Designing a nanobody against a Pedobacter DUF433 protein

This site on a DUF433 domain-containing protein from Pedobacter poses a problem of mixed chemistry. Its helices present acidic side chains, while its loops mix arginine and histidine with nonpolar groups. A binder has to cover the greasy parts without leaving buried polar groups short of partners. Every structure and outcome here is computed, and none is measured.

Target sequence: MKSQESKLLERITFIPGLMGGKPTIRGNRFTVIDIMELLSSGMTHEQILEEHPILEADDIKAALVFSTKQLRDEYVSSPVFQTIQKYNFVLKFPAINLQEI

Starting nanobody: QVQLQESGGGSVQAGGSLKLSCAASGRTSDIALMGWFRQAPGQDREFVATITRRGKTEYADSVKGRFTISRDNAKNTGYLQMNSLKPEDTAVYYCAAARSSLSTDEDAFDYWGQGTQVTVSS

Predicted complex (target, then binder):
């Protein structure tokens, strides 16, 4: 039986040729970074969903869970750090501005 | 894919009005922002107006008070009502659409129409 977190993470896709291979949402032309930038601009989940009908509520949750795992794994120097470097996710995550640290 | 088709361009005397339409088709769920840009001969393309699905609008200073952008989300169609037209409004007008509502910069727009000519005579 899959956990709720594991089911959410299935929404995150890595497709060569789609958005440069960046983490995307269910194979759409919408990235985890796009969601994080909308959140950091001060939009609520409801506003984001209203403005972007391609998104579902669990997509926003999935982006948050994925981003948290990447940060946690990088902090503890896990194998996931190699995945972050491959997709340049950490360098393009403006909500936490990791580039300034 | 999203396709955008402009209509409603033409010639008008200064002080007149025109209404442009932009019909979107295809994967219209990708569209967050709809907008209008224009390009006069020998000039860079410039921002005119944008509208979000919720109806939040932005306008270039040069058109504020004269132009009104609107959209019908059910028909996937945007509109630009242009009143009090001036010769300097003469340009090719482009409909554009973006998948994110975050930025109105020209490079943030993913989809573009072919353009429609608006000519304003003195």

Residues are numbered sequentially along each chain, without an antibody numbering scheme. All substitutions are in the binder, whose binding loops are CDR1, CDR2 and CDR3. Each design is made from and compared with the template, the best design so far, beginning with the starting nanobody.

In which direction does isoleucine in place of Arg27 push binding?

Prediction: Downward. In CDR1, Arg27 hydrogen-bonds to target Asn28. An isoleucine side chain cannot make that bond, which may explain the decline, although the design has no reliable modelled pose. The template stays.

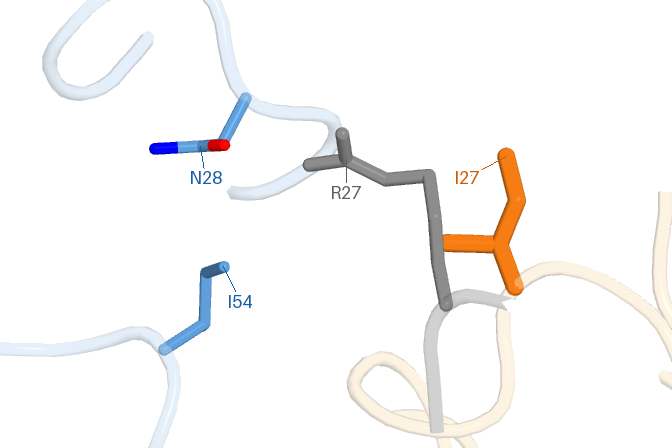
Isoleucine in place of binder Arg27 near target Asn28 and Ile54, with the old side chain gray, the new one orange and target residues blue. Only one of the repeated predictions is pictured each time, with dashes for its possible hydrogen bonds; some don't hold up in repeat predictions, and the text doesn't count them.

Give a verdict on valine in place of Ile31, isoleucine in place of Arg99 and proline in place of Ser101: tighter, looser or the same binding?

Prediction: Much looser. Ile31 only grazes the target, but in CDR3, Arg99 forms a salt bridge with target Asp34 and hydrogen-bonds to the backbone of target Arg29. The backbone of Ser101 bonds to target His52. Isoleucine removes the charge and proline constrains the backbone, so either could be responsible. No clear pose emerges, and the design is dropped.

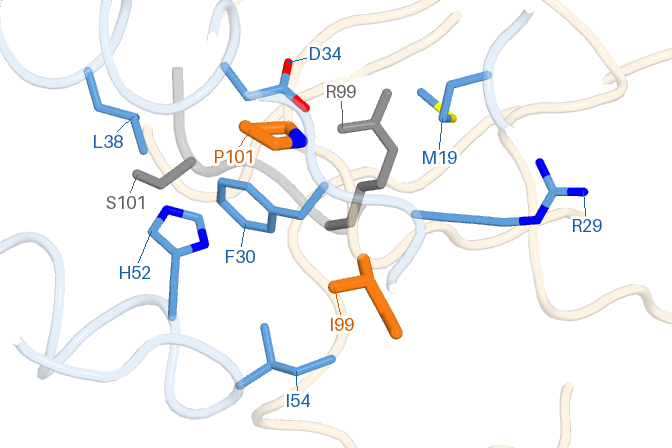
Isoleucine and proline in place of binder Arg99 and Ser101, near target Arg29, Asp34 and His52.

Does phenylalanine in place of Asp30 disrupt association with the target?

Prediction: Yes, association is disrupted. Asp30 in CDR1 brushes target Ile54. A bulky nonpolar ring may fit poorly here, but its placement is uncertain, and the faint original contact explains little. Aspartate stays.

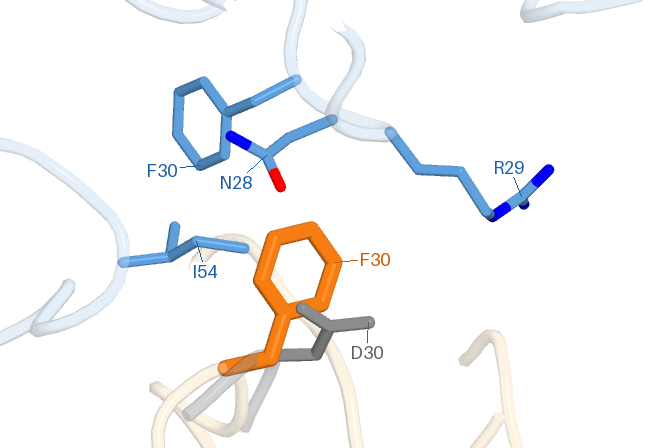
Phenylalanine in place of binder Asp30, overlaid on the template's pose near target Arg29 and Ile54.

Which way does phenylalanine in place of Ser101 move binding?

Prediction: Sharply downward. Ser101 bonds to target His52 through its backbone, which phenylalanine could in principle also do. The ring may instead be too large for this part of CDR3, though there is no dependable pose to confirm it. The template is unchanged.

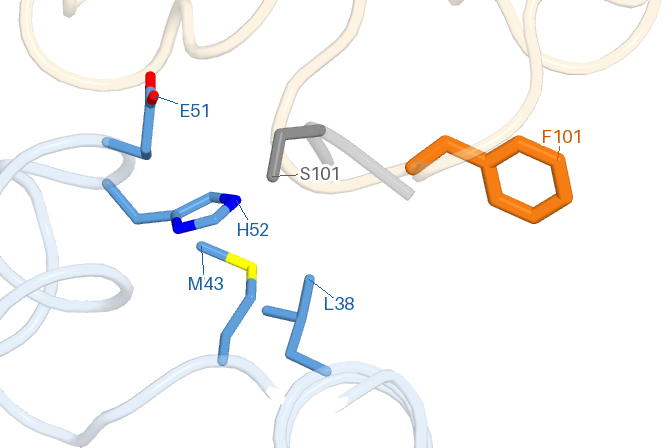
Phenylalanine in place of binder Ser101, overlaid on the template's pose near target Leu38, Met43 and His52.

Is binding tighter, looser or the same with glutamine in place of Tyr111?

Prediction: Looser. Tyr111 in CDR3 makes only light contact with target Arg29. Aromatic rings can lie against the flat, charged end of arginine, so losing the ring may matter more than that contact suggests. The new pose is unresolved, and tyrosine stays.

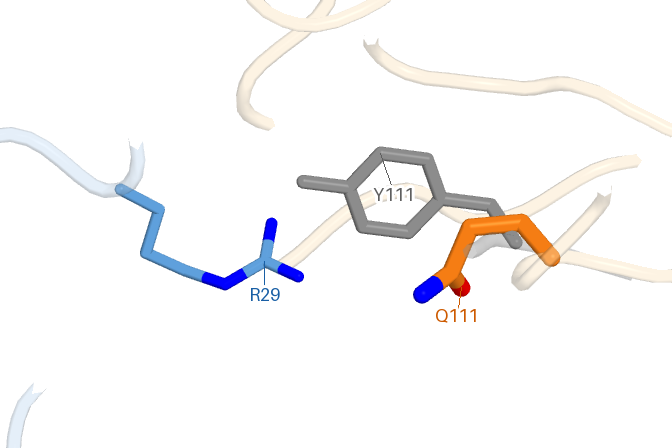
Glutamine in place of binder Tyr111, beside target Arg29.

Do glycine in place of Ile31, valine in place of Arg99 and threonine in place of Ser100 disrupt association?

Prediction: Yes, association is weakened. Ile31 skims target Glu51 and Pro53, and Ser100 skims target Leu38 and His52. Losing the salt bridge from Arg99 to target Asp34 is a plausible cause, but the substitutions come together and give no settled pose. None is kept.

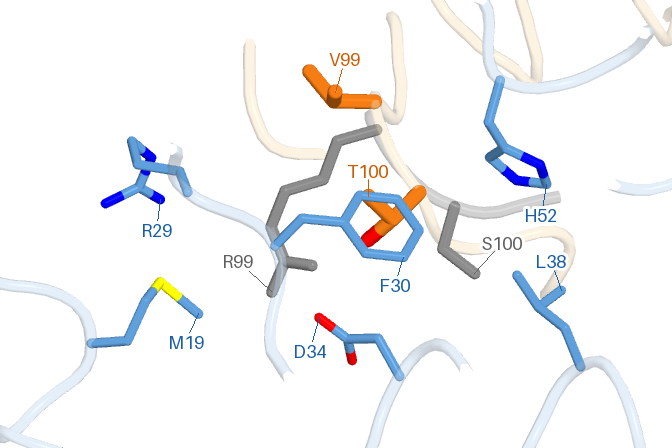
Valine and threonine in place of binder Arg99 and Ser100, overlaid on the template's pose near target Asp34, Leu38 and His52.

In which direction does tryptophan in place of Leu102 push binding?

Prediction: Steeply downward. Leu102 in CDR3 rests against Glu37 on a target helix. The broad, rigid tryptophan ring may not fit where leucine does, although its contacts cannot be established. Leucine stays.

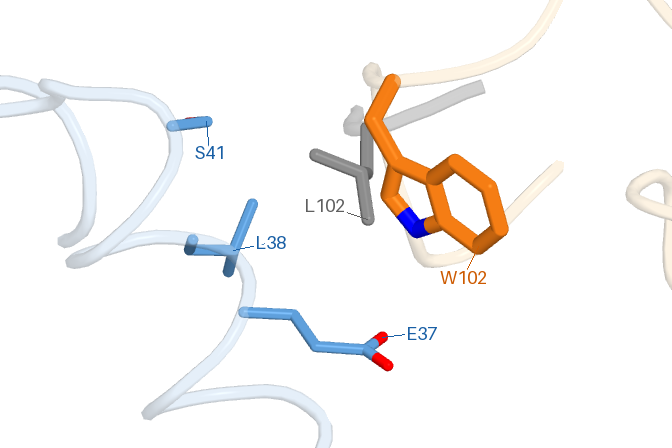
Tryptophan in place of binder Leu102, overlaid on the template's pose near target Glu37, Leu38 and Ser41.

Give a verdict on glutamine in place of Ser29 and phenylalanine in place of Arg53: tighter, looser or the same binding?

Prediction: Much tighter. In CDR1, Ser29 hardly reaches target Pro53 and Ile54, whereas the longer glutamine packs against that isoleucine. In CDR2, Phe53 keeps the arginine's backbone hydrogen bond to target Glu51 and its packing against target Glu51 and Pro53. Those contacts need no positive charge, and an aromatic face suits a proline ring. Either substitution could supply the gain, and both enter the new template.

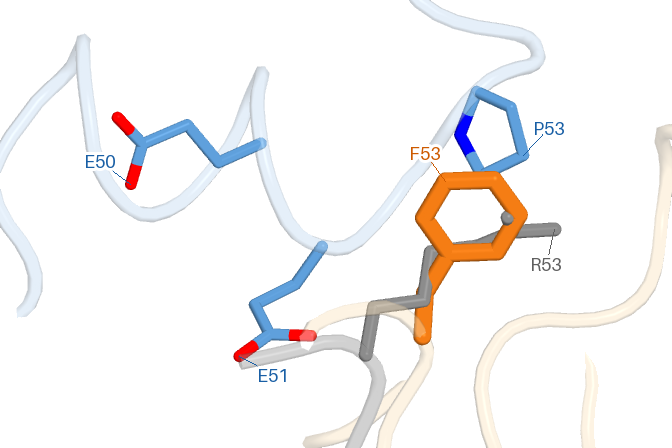
Phenylalanine in place of binder Arg53, near target Glu50, Glu51 and Pro53.

Does isoleucine in place of Ser100 disrupt association?

Prediction: No, association is about the same. Serine lightly touches target Phe30, Leu38 and His52, while isoleucine packs against target Phe30, Asp34 and Leu38. Meanwhile, binder Ser101 loses a hydrogen bond to target His52, and binder Leu102 loses its packing against target Glu37. The gains and losses appear to cancel, and the template keeps serine.

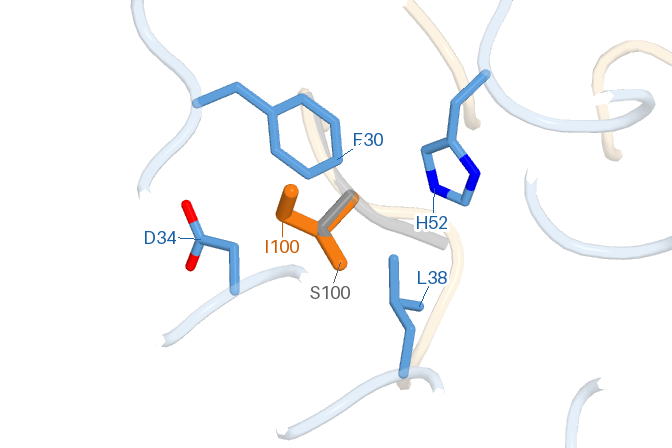
Isoleucine in place of binder Ser100, near target Phe30, Asp34, Leu38 and His52.

Which way do threonine in place of Leu102 and isoleucine in place of Tyr111 move binding?

Prediction: Far downward. In this template, Leu102 lies against target Glu37 and Leu38, and Tyr111 hydrogen-bonds to target Arg29. Threonine offers less nonpolar reach, and isoleucine has neither ring nor hydroxyl. Both losses may count, but the pose is uncertain. The pair is discarded.

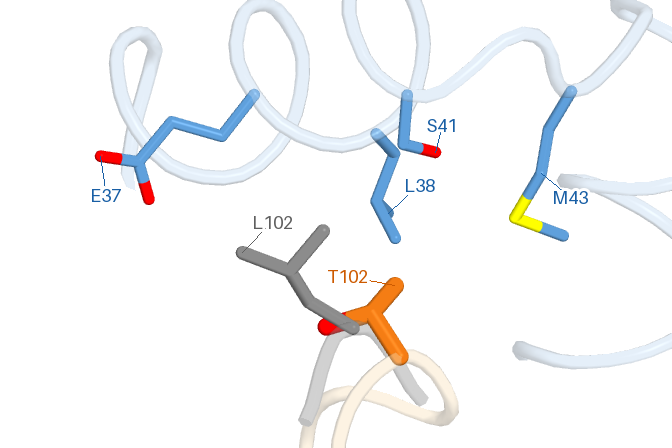
Threonine in place of binder Leu102, overlaid on the template's pose near target Glu37, Leu38 and Ser41.

Is binding tighter, looser or the same with glycine in place of Ser101?

Prediction: Much looser. Ser101 now bonds to target His52 through both backbone and side chain. Glycine removes the hydroxyl and makes the loop more flexible, and no convincing pose results. Since phenylalanine also fares badly, this position seems to need a small, hydrogen-bonding side chain. Serine stays.

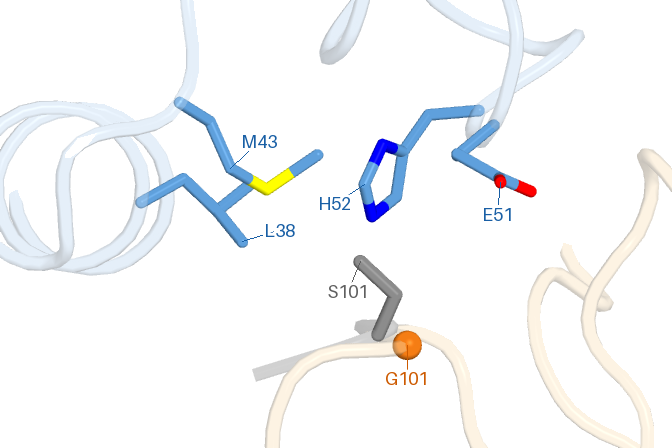
Glycine in place of binder Ser101, overlaid on the template's pose near target Leu38, Met43 and His52.

Does isoleucine in place of both Phe53 and Arg99 disrupt association?

Prediction: Yes, severely. The design gives up the ring that meets target Glu51 and Pro53, along with the charge that pairs with target Asp34. Its own contacts are unclear, and the cost cannot be divided between the substitutions. The template stands.

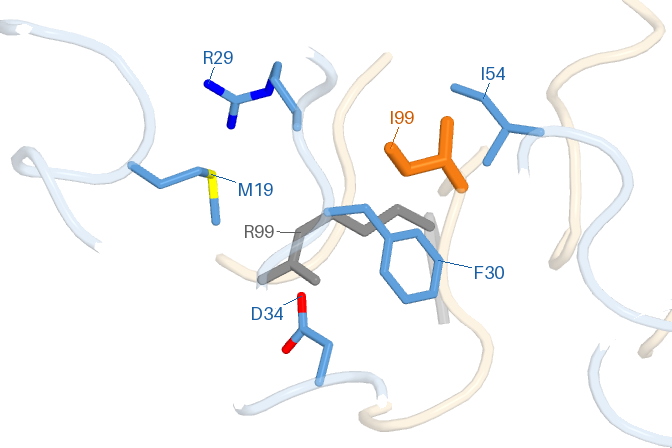
Isoleucine in place of binder Arg99, near target Met19, Arg29, Phe30 and Asp34.

In which direction does tryptophan in place of Tyr111 push binding?

Prediction: Upward. The tyrosine's hydrogen bond to target Arg29 gives way to a glancing contact, which does not itself explain the gain. However, binder Arg99 now packs against target Phe30, so the larger ring may help indirectly by adjusting CDR3. A preference for an aromatic residue would also fit the decline with glutamine. Trp111 joins the template.

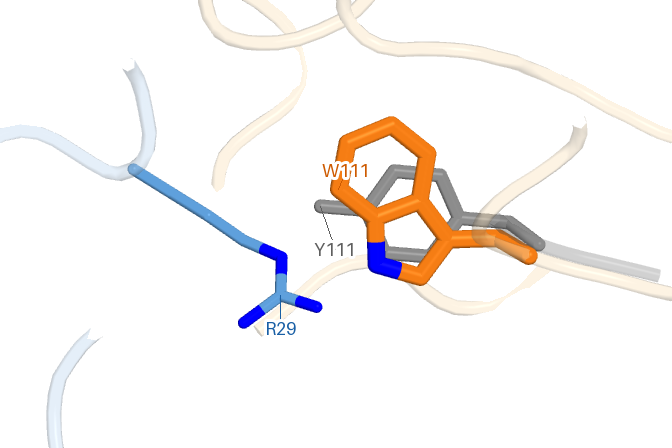
Tryptophan in place of binder Tyr111, beside target Arg29.

Give a verdict on tyrosine in place of both Gln29 and Arg99: tighter, looser or the same binding?

Prediction: Much looser. Gln29 rests on target Ile54, while Arg99 lies along target Met19, Arg29 and Phe30 and pairs with target Asp34. Tyrosine cannot replace that salt bridge, and a rigid ring could crowd either position. No trustworthy pose separates these explanations, and neither substitution is kept.

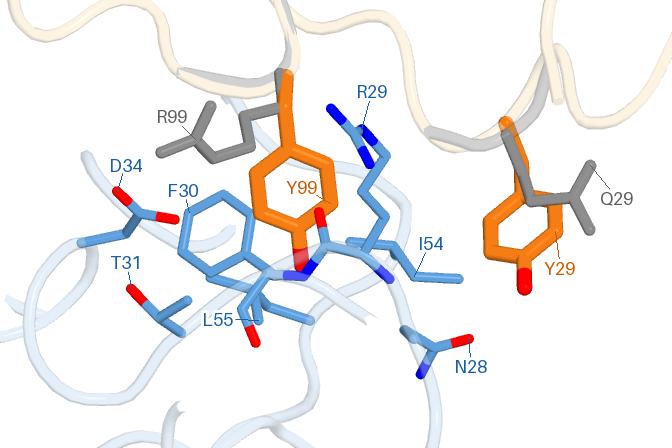
Tyrosine in place of binder Gln29 and Arg99, overlaid on the template's pose near target Phe30, Asp34 and Ile54.

Do methionine in place of Ile31, isoleucine in place of Arg54 and proline in place of Ser101 disrupt association?

Prediction: Yes, greatly. Ile31 scarcely meets target Pro53, but Arg54 in CDR2 packs against target Glu50 and Glu51 and bonds to the latter through its backbone. Proline lacks both the hydroxyl and the backbone NH of Ser101, putting the bonds to target His52 at risk. That fits the other results at this serine, though the combined changes and uncertain pose leave the cause open. The template is unchanged.

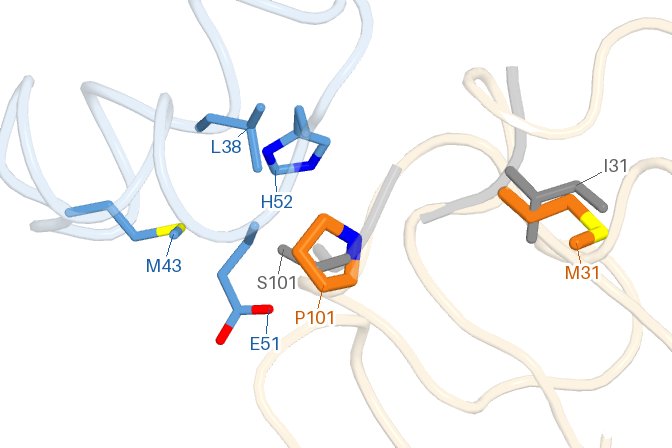
Proline and methionine in place of binder Ser101 and Ile31, overlaid on the template's pose near target Glu51 and His52.

Which way do glutamate in place of Asp30, serine in place of Ala32 and serine in place of Ala108 move binding?

Prediction: Upward. Asp30 only grazes target Arg29 and Ile54, whereas the longer glutamate packs against that arginine and hydrogen-bonds to its backbone. Ser32 keeps alanine's packing against target His52 and adds a bond to the backbone of target Glu51. Position 108 in CDR3 has no consistent target contact before or after. Elsewhere, binder Gln29 gains a backbone-to-backbone bond with target Ile54, and binder Leu102 gains packing against target Ser41. The new CDR1 bonds plausibly help, though no substitution is tested alone. All three are carried forward.

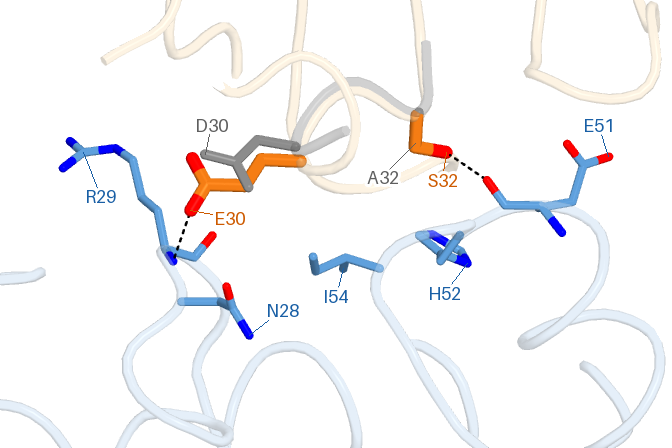
Glutamate and serine in place of binder Asp30 and Ala32, near target Arg29, Glu51, His52 and Ile54.

This last template is the best design overall, with a confidently modelled interface and much better predicted binding than the start. It carries Gln29, Glu30, Ser32, Phe53, Ser108 and Trp111.

Final sequence: QVQLQESGGGSVQAGGSLKLSCAASGRTQEISLMGWFRQAPGQDREFVATITFRGKTEYADSVKGRFTISRDNAKNTGYLQMNSLKPEDTAVYYCAAARSSLSTDEDSFDWWGQGTQVTVSS

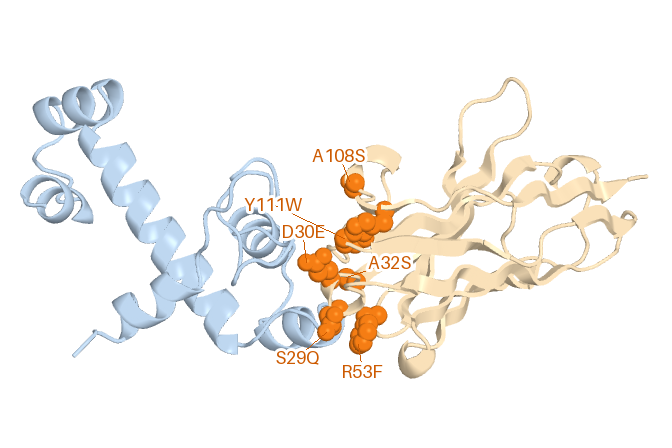
The whole final complex, with the target pale blue, the binder pale orange and side chains that differ from the start as orange spheres.

For this target, the predictions favor a CDR3 with a long, positive side chain at 99 to pair with target Asp34, a small hydroxyl-bearing one at 101 for target His52, leucine at 102 against the helix, and an aromatic ring at 111, preferably tryptophan, beside target Arg29. In CDR2, they favor Thr52, Phe53 and Arg54 gathered around target Glu51, with the ring against target Pro53. In CDR1, they favor a hydrogen-bond donor at 27 for target Asn28, enough length at 29 to reach target Ile54, and polar residues at 30 and 32 that bond to the target's backbone. Support for Gln29, Glu30, Ser32, Phe53, Arg54 and Arg99 comes from combined substitutions, and that for Thr52 from contacts alone.

The predictions argue against large rings at binder positions 30, 101 and 102, against glycine or proline at 101, and against trading Arg27 or Arg99 for a nonpolar residue. Extra packing at 100 brings no predicted benefit when neighbouring contacts are lost in exchange.